# Edits to a nanobody designed against a bacterial XRE family transcriptional regulator

The target was a bacterial XRE family transcriptional regulator.

Target sequence: MAVTYNRDQIRAALAITDPAVSSFLDLQTGNVVSITEGDQSPANQELSVLIMKSYGDRFRYIPGGNPAADDAAVSAWLENEGLT

Starting nanobody sequence: QVQLVESGGGLVQAGGSLRLSCAASGLTSSIYIMAWFRRAPGKEREFVAAIFWISGNTYYADSVKGRFTISRDHAKNTVSLQMNSLRPEDTAVYYCAALLRRGGGSSEPGVPGEYWGQGTRVTVSA

A model of the two together, with the target as the first chain:
Amino acid sequence: MAVTYNRDQIRAALAITDPAVSSFLDLQTGNVVSITEGDQSPANQELSVLIMKSYGDRFRYIPGGNPAADDAAVSAWLENEGLT
Amino acid sequence: QVQLVESGGGLVQAGGSLRLSCAASGLTSSIYIMAWFRRAPGKEREFVAAIFWISGNTYYADSVKGRFTISRDHAKNTVSLQMNSLRPEDTAVYYCAALLRRGGGSSEPGVPGEYWGQGTRVTVSA
């Protein structure tokens, strides 16, 4: 079966207003992952490198800044990315 | 327009050193991460090293740890790669890449791999 994208996680990512946070849909798992600028934890740093290594094929950037994001916003983003 | 320009490539004997530089210009937002990738003849592009712009935290591919050092110059928007103890298997075209911070309210971010330089060739002879 094809990977199912987690729409609740995508909606939450679209709503993030913190400019230090960048979110990505992981096309391999269907889940959203986020990295935080300035977070020196090993997990944040390892994830950041993984995203750099696999961007374009595995990870798609999810812009934030829409605190009112709803299910329609998720559908619009998926369509814009060609993931429908 | 965002441009990344690599320099410093060349021919060097095994055991030698080179320092690559990449200058960023035309930025639409500030840098979040800069990285080096390389592509050997007949192979896919592979990750070499990355640096977080503000914190200075660095990451390296296992194959280059202890031999290569990535660094940045905030004033010049330049990332460098010091390559020591070079081996013939380090022969490749080296590419600079950038992830920029998300700009304003639009959904047009700097994304990893979207901004690439033209590459600089490094040849390590036996």
């Amino acid at each position: 079966m094809a990977v199912t994208y987690n729409r609740d996680q995508i909606r939450a990512a679209l709503a993030i207003t913190d400019p230090a946070v960048s979110s990505f849909l992981d096309l391999q798992t269907g889940n959203v992952v986020s990295i935080t600028e300035g977070d020196q934890s090993p997990a944040n740093q390892e994830l950041s490198v993984l995203i750099m290594k696999s961007y374009g094929d595995r990870f798609r950037y999810i812009p934030g800044g829409n605190p009112a994001a709803d299910d329609a916003a998720v559908s619009a983003w998926l369509e814009n990315e060609g993931l429908t | 327009q965002v441009q990344l320009v690599e320099s410093g490539g060349g021919l060097v004997q095994a055991g030698g050193s080179l320092r690559l530089s990449c200058a960023a210009s035309g930025l639409t937002s500030s840098i979040y991460i800069m990285a080096w990738f390389r592509r050997a003849p007949g192979k896919e592009r592979e990750f070499v090293a990355a640096i977080f712009w503000i914190s200075g935290n660095t990451y390296y591919a296992d194959s280059v740890k202890g031999r290569f050092t990535i660094s940045r110059d905030h004033a010049k928007n330049t990332v460098s790669l010091q390559m020591n103890s070079l081996r013939p298997e380090d022969t490749a075209v080296y590419y600079c890449a950038a992830l920029l911070r998300r700009g304003g309210g639009s959904s047009e971010p700097g994304v990893p791999g979207e901004y690439w330089g033209q590459g600089t060739r490094v040849t390590v002879s036996a």

All structures and outcomes were computed rather than measured, so every effect on binding is a prediction.

1. The first candidate combined p.Asn57Gln and p.Pro109Trp (nanobody numbered sequentially), and predicted affinity was essentially unchanged. In CDR2, Asn57 had rested against target Gln45, whereas the longer glutamine only grazed target Gln40 and Gln45. Position 109 in CDR3 made no lasting contact with either side chain. The starting design remained the parent sequence, the best so far and the basis for the next candidate.

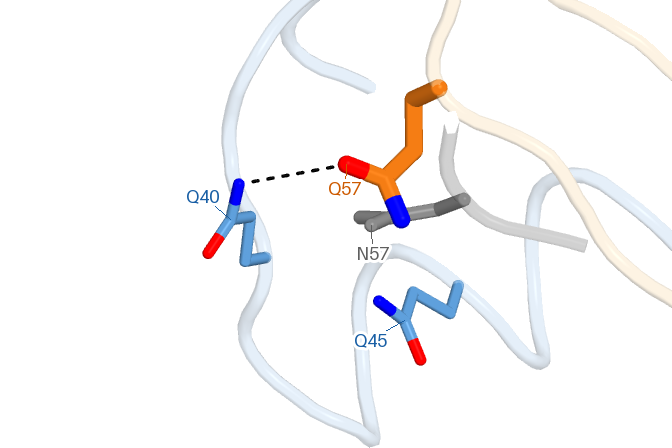
The p.Asn57Gln edit, with the old side chain in gray, the new one in orange, and target Gln40 and Gln45 in blue. Dashes in these pictures mark polar contacts in a single prediction; the description keeps to bonds found in a majority of the models.

2. With p.Val111Ile in CDR3, the candidate ranked level with the parent sequence. Valine had touched target Tyr61, and isoleucine met target Tyr55 instead. Exchanging one aromatic partner for another apparently offered little, and the edit was not kept.

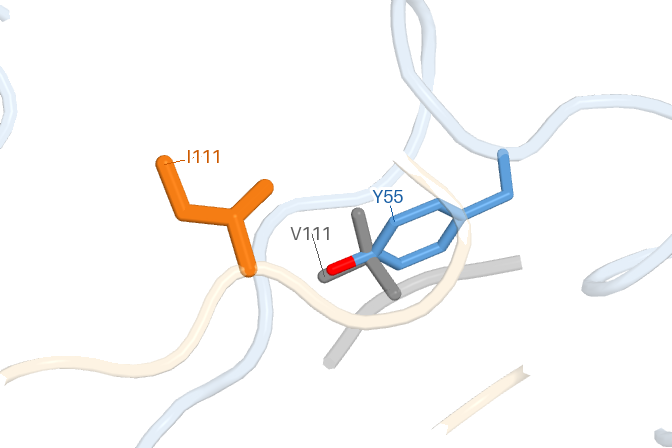
The p.Val111Ile edit beside target Tyr55, with the old binder laid onto the new pose.

3. The CDR3 edits p.Pro112Trp and p.Glu114Val together raised predicted affinity. Pro112 had lain against target Tyr55; in a shifted pose, tryptophan reached target Ser22, Phe24 and Tyr61 and made a backbone hydrogen bond to Tyr55. Glu114 had lacked a steady partner, while valine met target Met52 and Tyr55. Among other changes, binder Ala35 gained contact with target Met52, and binder Arg101 bonded to the backbone of target Pro19. Both new side chains plausibly suited this largely nonpolar surface, though their contributions were not separated. Both were carried forward.

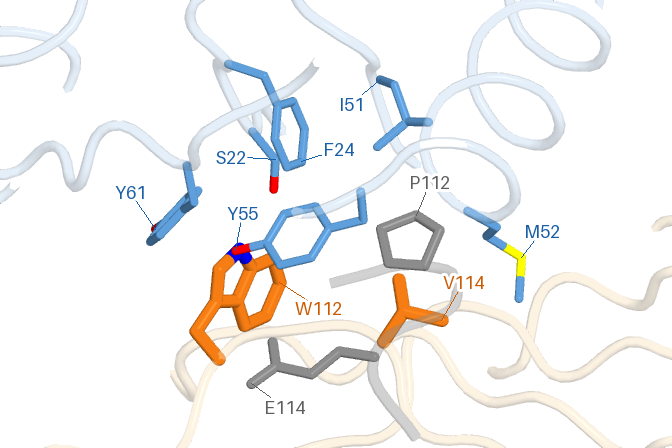
The p.Pro112Trp and p.Glu114Val edits among target Ser22, Phe24, Met52, Tyr55 and Tyr61, with the old binder superimposed.

4. Introducing p.Glu108Tyr in CDR3 left predicted binding about the same. Neither side chain held on to the target. Binder Arg102 picked up contact with target Tyr61, while the hydrogen bonds to target Pro19 and Tyr55 disappeared, perhaps an even trade. The parent sequence was retained.

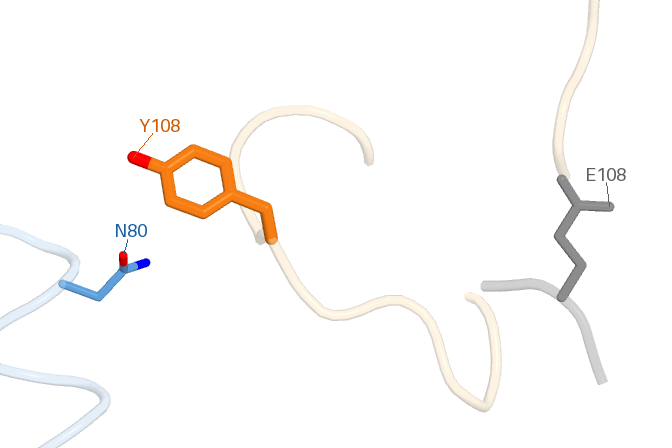
The p.Glu108Tyr edit and target Asn80, with the old binder superimposed.

5. The CDR2 edit p.Phe52Leu was disfavored by the calculation and dropped. Phe52 had sat against the target's helical residues Gln45 and Ser48. Leucine may have covered them less well than a broad ring, but the candidate could not be placed reliably, leaving its contacts unknown.

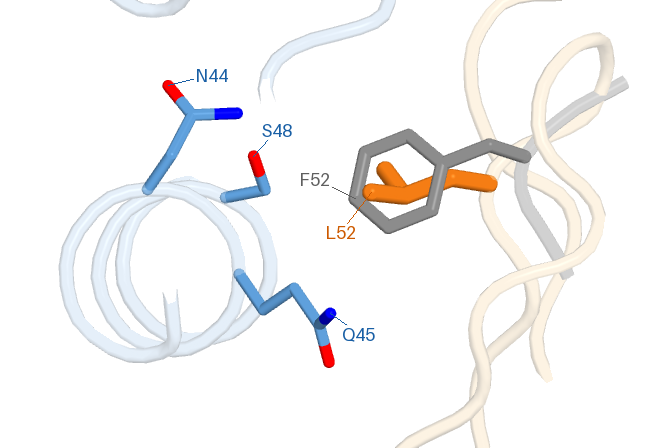
The p.Phe52Leu edit near target Asn44, Gln45 and Ser48.

6. When p.Tyr32Phe in CDR1 was paired with p.Arg102Gln in CDR3, predicted affinity fell. Tyr32 had contacted target Ile35 and Glu37, while Arg102 had no stable partner in this parent sequence. Losing the tyrosine hydroxyl or the arginine charge could have mattered, but no dependable pose emerged to distinguish them. Neither edit was kept.

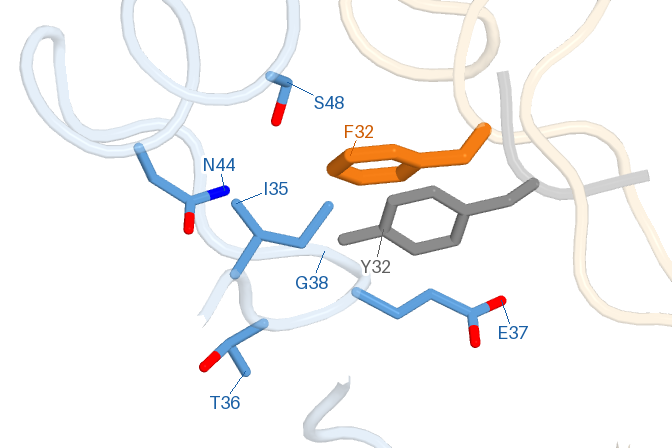
The p.Tyr32Phe edit amid target Ile35, Glu37, Asn44 and Ser48.

7. A candidate carrying p.Ser55Gln and p.Tyr59Pro in CDR2 ranked about equal to the parent sequence and was not adopted. Gln55 brushed target Gln40, where serine had made no steady contact. Proline gave up the tyrosine's contacts with target Gln45, Glu46 and Val49, suggesting that these were dispensable here or offset elsewhere.

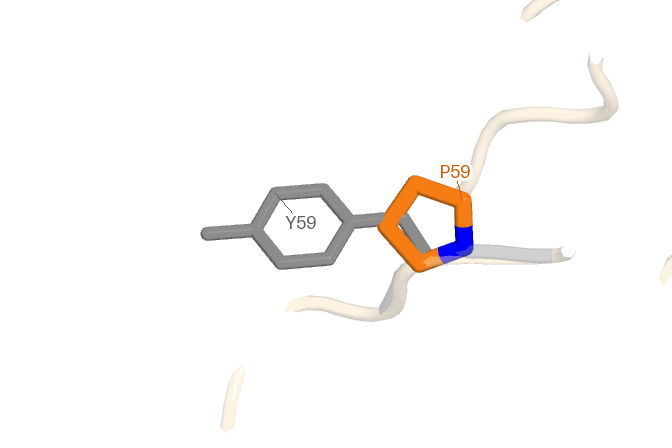
The p.Tyr59Pro edit, with the old binder superimposed and no target residue close enough to draw.

8. Predicted binding with p.Phe52Lys and p.Ile54His was weaker, and both were discarded. Lysine replaced the ring lying on target Gln45 and Ser48 with a flexible, charged chain; Ile54 had only skimmed target Glu37. The new pose was too uncertain to interpret, although the result agreed with candidate 5 in suggesting a preference for phenylalanine at binder position 52.

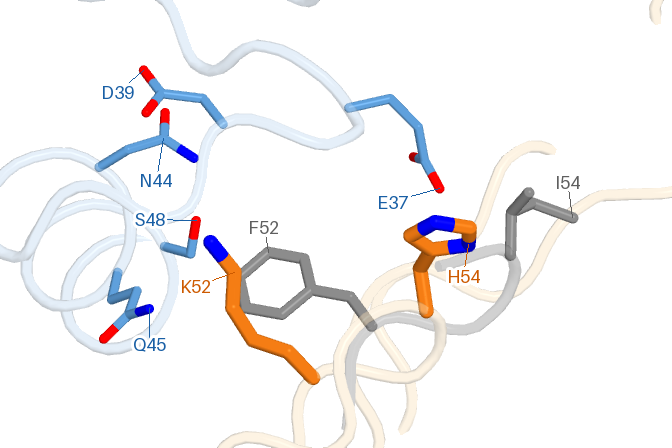
The p.Phe52Lys and p.Ile54His edits near target Glu37, Asp39, Asn44, Gln45 and Ser48.

9. The edit p.Trp112Leu made no appreciable difference to predicted affinity. Leucine kept the contact with target Tyr61 but lost those with Ser22 and Phe24, along with the backbone bond to target Tyr55. The full indole ring therefore seemed unnecessary, although Trp112 stayed in the parent sequence.

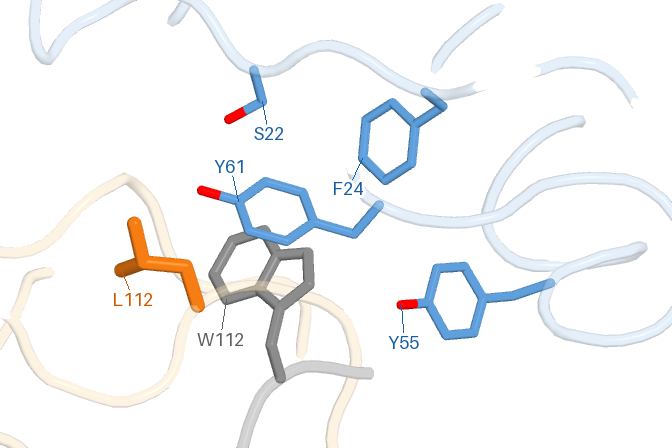
The p.Trp112Leu edit with target Ser22, Phe24, Tyr55 and Tyr61.

10. With p.Ile33Met in CDR1, predicted affinity rose sharply. Methionine touched the same target residues as isoleucine, Ser48 and Met52, and the contact changes lay elsewhere. Binder Leu99 moved from target Met52 to Phe24, and binder Arg102 gained a backbone hydrogen bond to target Tyr61 and a bond to the backbone of target Pro63, while Trp112 lost its bond to target Tyr55. The flexible, unbranched side chain may have fitted the helix better and let CDR3 settle differently. This candidate became the parent sequence.

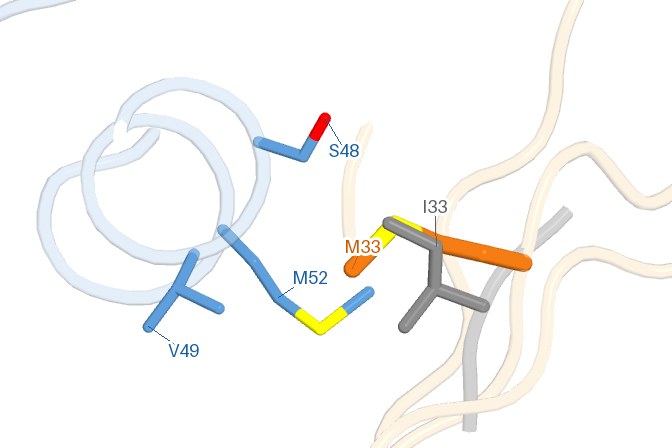
The p.Ile33Met edit beside target Ser48, Val49 and Met52.

11. Tried on the new parent sequence, p.Glu108Tyr ranked far lower and was rejected. Position 108 again had no steady partner, but binder Leu99 left target Phe24, and binder Arg102 lost its bonds to target Tyr61 and Pro63. An edit that was neutral in candidate 4 may have become costly because it now disturbed this CDR3 arrangement.

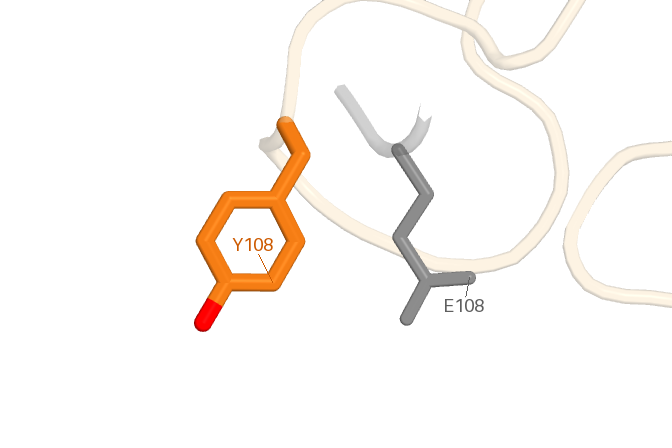
The p.Glu108Tyr edit, with the old binder superimposed and no target residue within drawing range.

12. Combining p.Leu100Gly and p.Val114Ile made predicted binding much weaker. Position 100 held no lasting contact before or after, and Ile114 preserved valine's contacts with target Met52 and Tyr55. However, binder Ala97 lost target Met52, Leu99 lost target Phe24, and Arg102 lost its bond to target Tyr61. Glycine may have loosened CDR3, or isoleucine may have crowded it. Neither was carried forward.

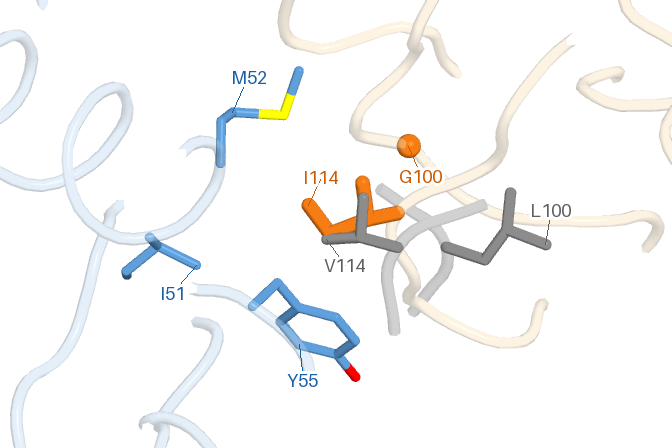
The p.Leu100Gly and p.Val114Ile edits with target Ile51, Met52 and Tyr55.

13. The pair p.Ile54Ser and p.Val114Ile was strongly disfavored and set aside. In the parent sequence, Ile54 now lay against target Glu37 and made a backbone hydrogen bond to it; the small serine did neither. Ile114 kept its partners, but binder Ala97 again lost target Met52. That recurrence cast suspicion on extra bulk at position 114, although this edit was never tested alone.

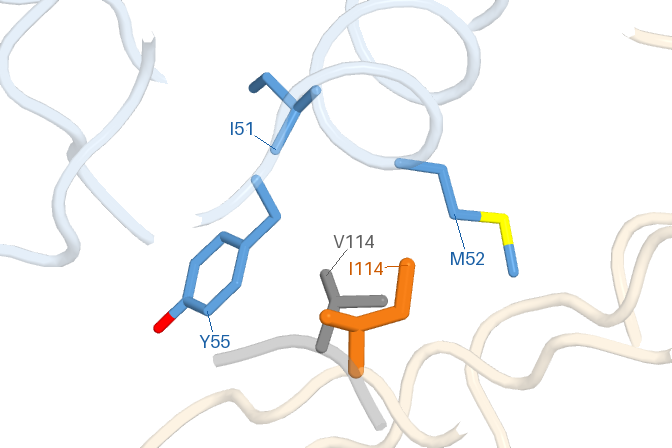
The p.Val114Ile edit next to target Ile51, Met52 and Tyr55.

14. After p.Arg102Phe, predicted affinity fell. Arginine had bonded to target Tyr61 and the backbone of Pro63 and leaned on target Gly64, whereas phenylalanine found no stable contact. Its ring cannot donate conventional hydrogen bonds, which probably made it a poor match for the exposed backbone of this target loop. Arg102 was retained.

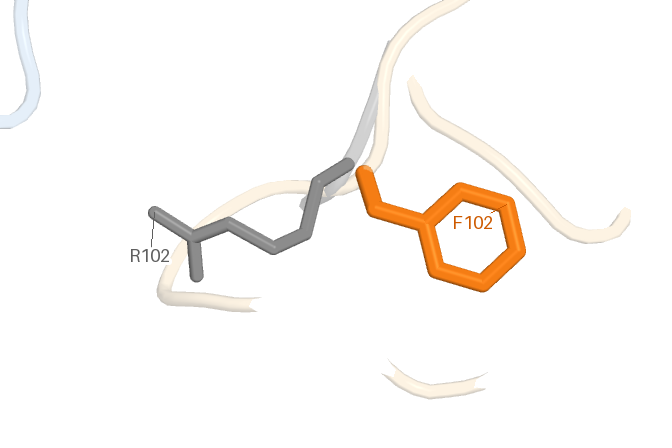
The p.Arg102Phe edit, with the old binder superimposed and no target residue near enough to show.

15. The candidate with p.Tyr32Trp and p.Met33Leu ranked far below the parent sequence, which was kept. Tryptophan still contacted target Ile35 and Glu37, but leucine held only target Met52, giving up Ser48. Binder Arg102 also lost its bonds to target Tyr61 and Pro63. A branched residue at position 33 may have undone the benefit of methionine, though the larger ring at 32 could equally have contributed.

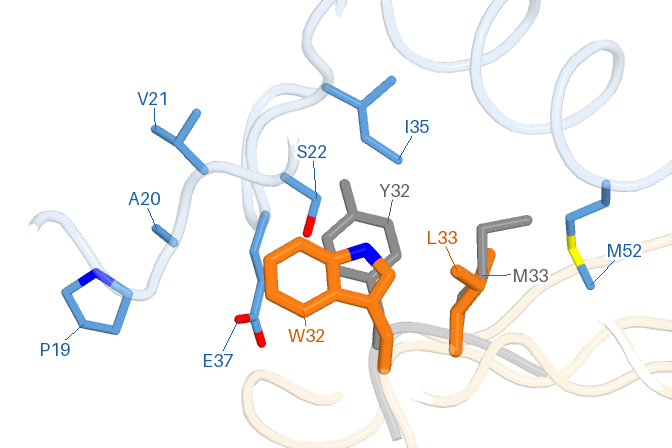
The p.Tyr32Trp and p.Met33Leu edits with target residues including Pro19, Ile35, Glu37 and Met52.

16. The CDR3 edit p.Gly113Ile weakened predicted binding and was not kept. Glycine had lightly touched target Tyr55, and isoleucine made no steady contact. Binder Tyr59 gained a hydrogen bond to target Glu46, but the Leu99 contact with target Phe24 and the Arg102 bonds to target Tyr61 and Pro63 vanished. The loop may have needed glycine's small size or backbone freedom.

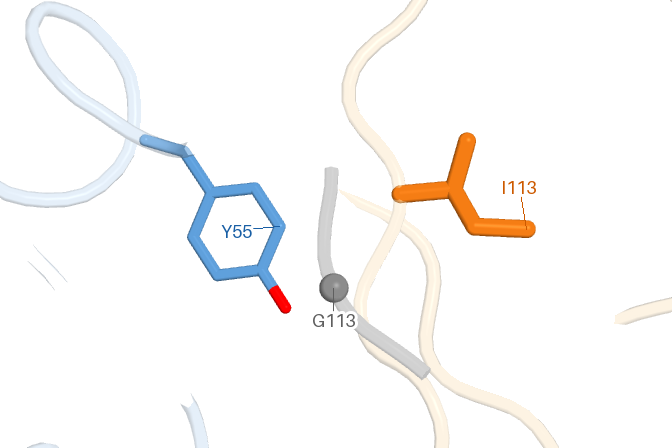
The p.Gly113Ile edit near target Tyr55.

17. Together, p.Tyr59Arg and p.Ala97Val lowered predicted affinity. Tyr59 had rested on target Gln45 and Val49; arginine formed a hydrogen bond to Gln45 and a salt bridge with target Glu46. Val97, like alanine, contacted target Met52. The same Leu99 and Arg102 interactions were lost as in candidate 16, which may have outweighed the new polar contacts. Both edits were dropped.

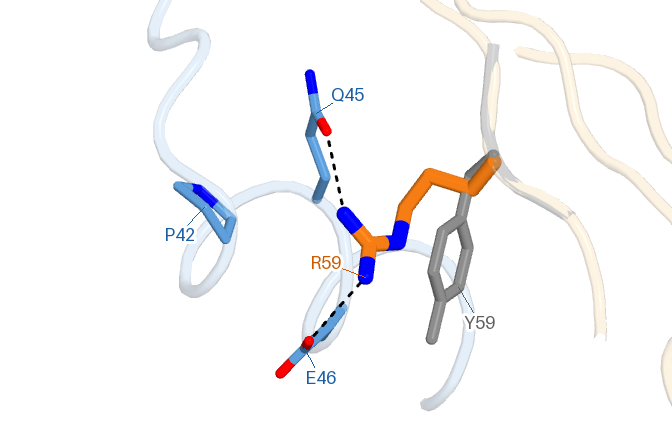
The p.Tyr59Arg edit with target Pro42, Gln45 and Glu46, with the old binder superimposed.

18. The CDR2 edit p.Asn57Ser was favored by the calculation and kept. Like asparagine in the parent sequence, serine touched and hydrogen-bonded to target Gln40, and binder Tyr59 gained contact with target Glu46. The shorter side chain may have eased the approach of CDR2, although such similar contacts did not fully explain the gain.

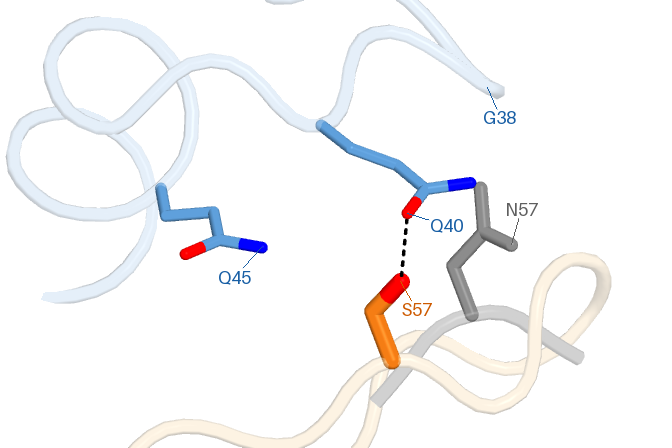
The p.Asn57Ser edit beside target Gly38, Gln40 and Gln45.

Candidate 18 was the best overall, carrying p.Ile33Met, p.Asn57Ser, p.Pro112Trp and p.Glu114Val. It ranked far higher than the starting design, and its interface was predicted with confidence.

Final sequence: QVQLVESGGGLVQAGGSLRLSCAASGLTSSIYMMAWFRRAPGKEREFVAAIFWISGSTYYADSVKGRFTISRDHAKNTVSLQMNSLRPEDTAVYYCAALLRRGGGSSEPGVWGVYWGQGTRVTVSA

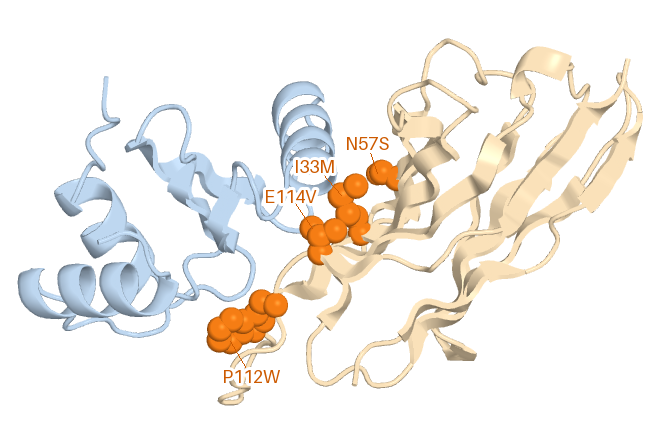
The whole final complex, with the target in pale blue, the binder in pale orange and side chains that differ from the start as orange spheres.

Overall, the predictions favored a nonpolar surface around the target helix bearing Ser48, Val49 and Met52. Binder Met33, Ala35, Phe37, Ala97 and Val114 surrounded target Met52, while binder Phe47 covered target Val49 and binder Phe52 covered target Gln45 and Ser48. Single edits supported methionine over isoleucine at 33 and phenylalanine over leucine at 52. Position 112 accepted either tryptophan or leucine against target Tyr61 when the two were compared.

Around this core, the predictions favored a small polar residue at binder position 57, facing target Gln40, and arginine at 102, which in the final model bonded to target Tyr61 and the backbone of target Thr17. Binder Tyr32 hydrogen-bonded to target Asn44 and Ser48, and target Glu37 received both a salt bridge from binder Arg101 and contact from binder Ile54.

The calculation disfavored the tested replacements of binder Phe52 and Arg102, isoleucine at 113 and, once Met33 was present, tyrosine at 108. Edits at 32, 54 and 100, and isoleucine at 114, ranked lower only as parts of pairs, so those warnings were less certain. Above all, the predictions favored preserving the CDR3 arrangement that placed Leu99 on target Phe24 and Arg102 along the target's loops, which even edits without a target contact could disturb.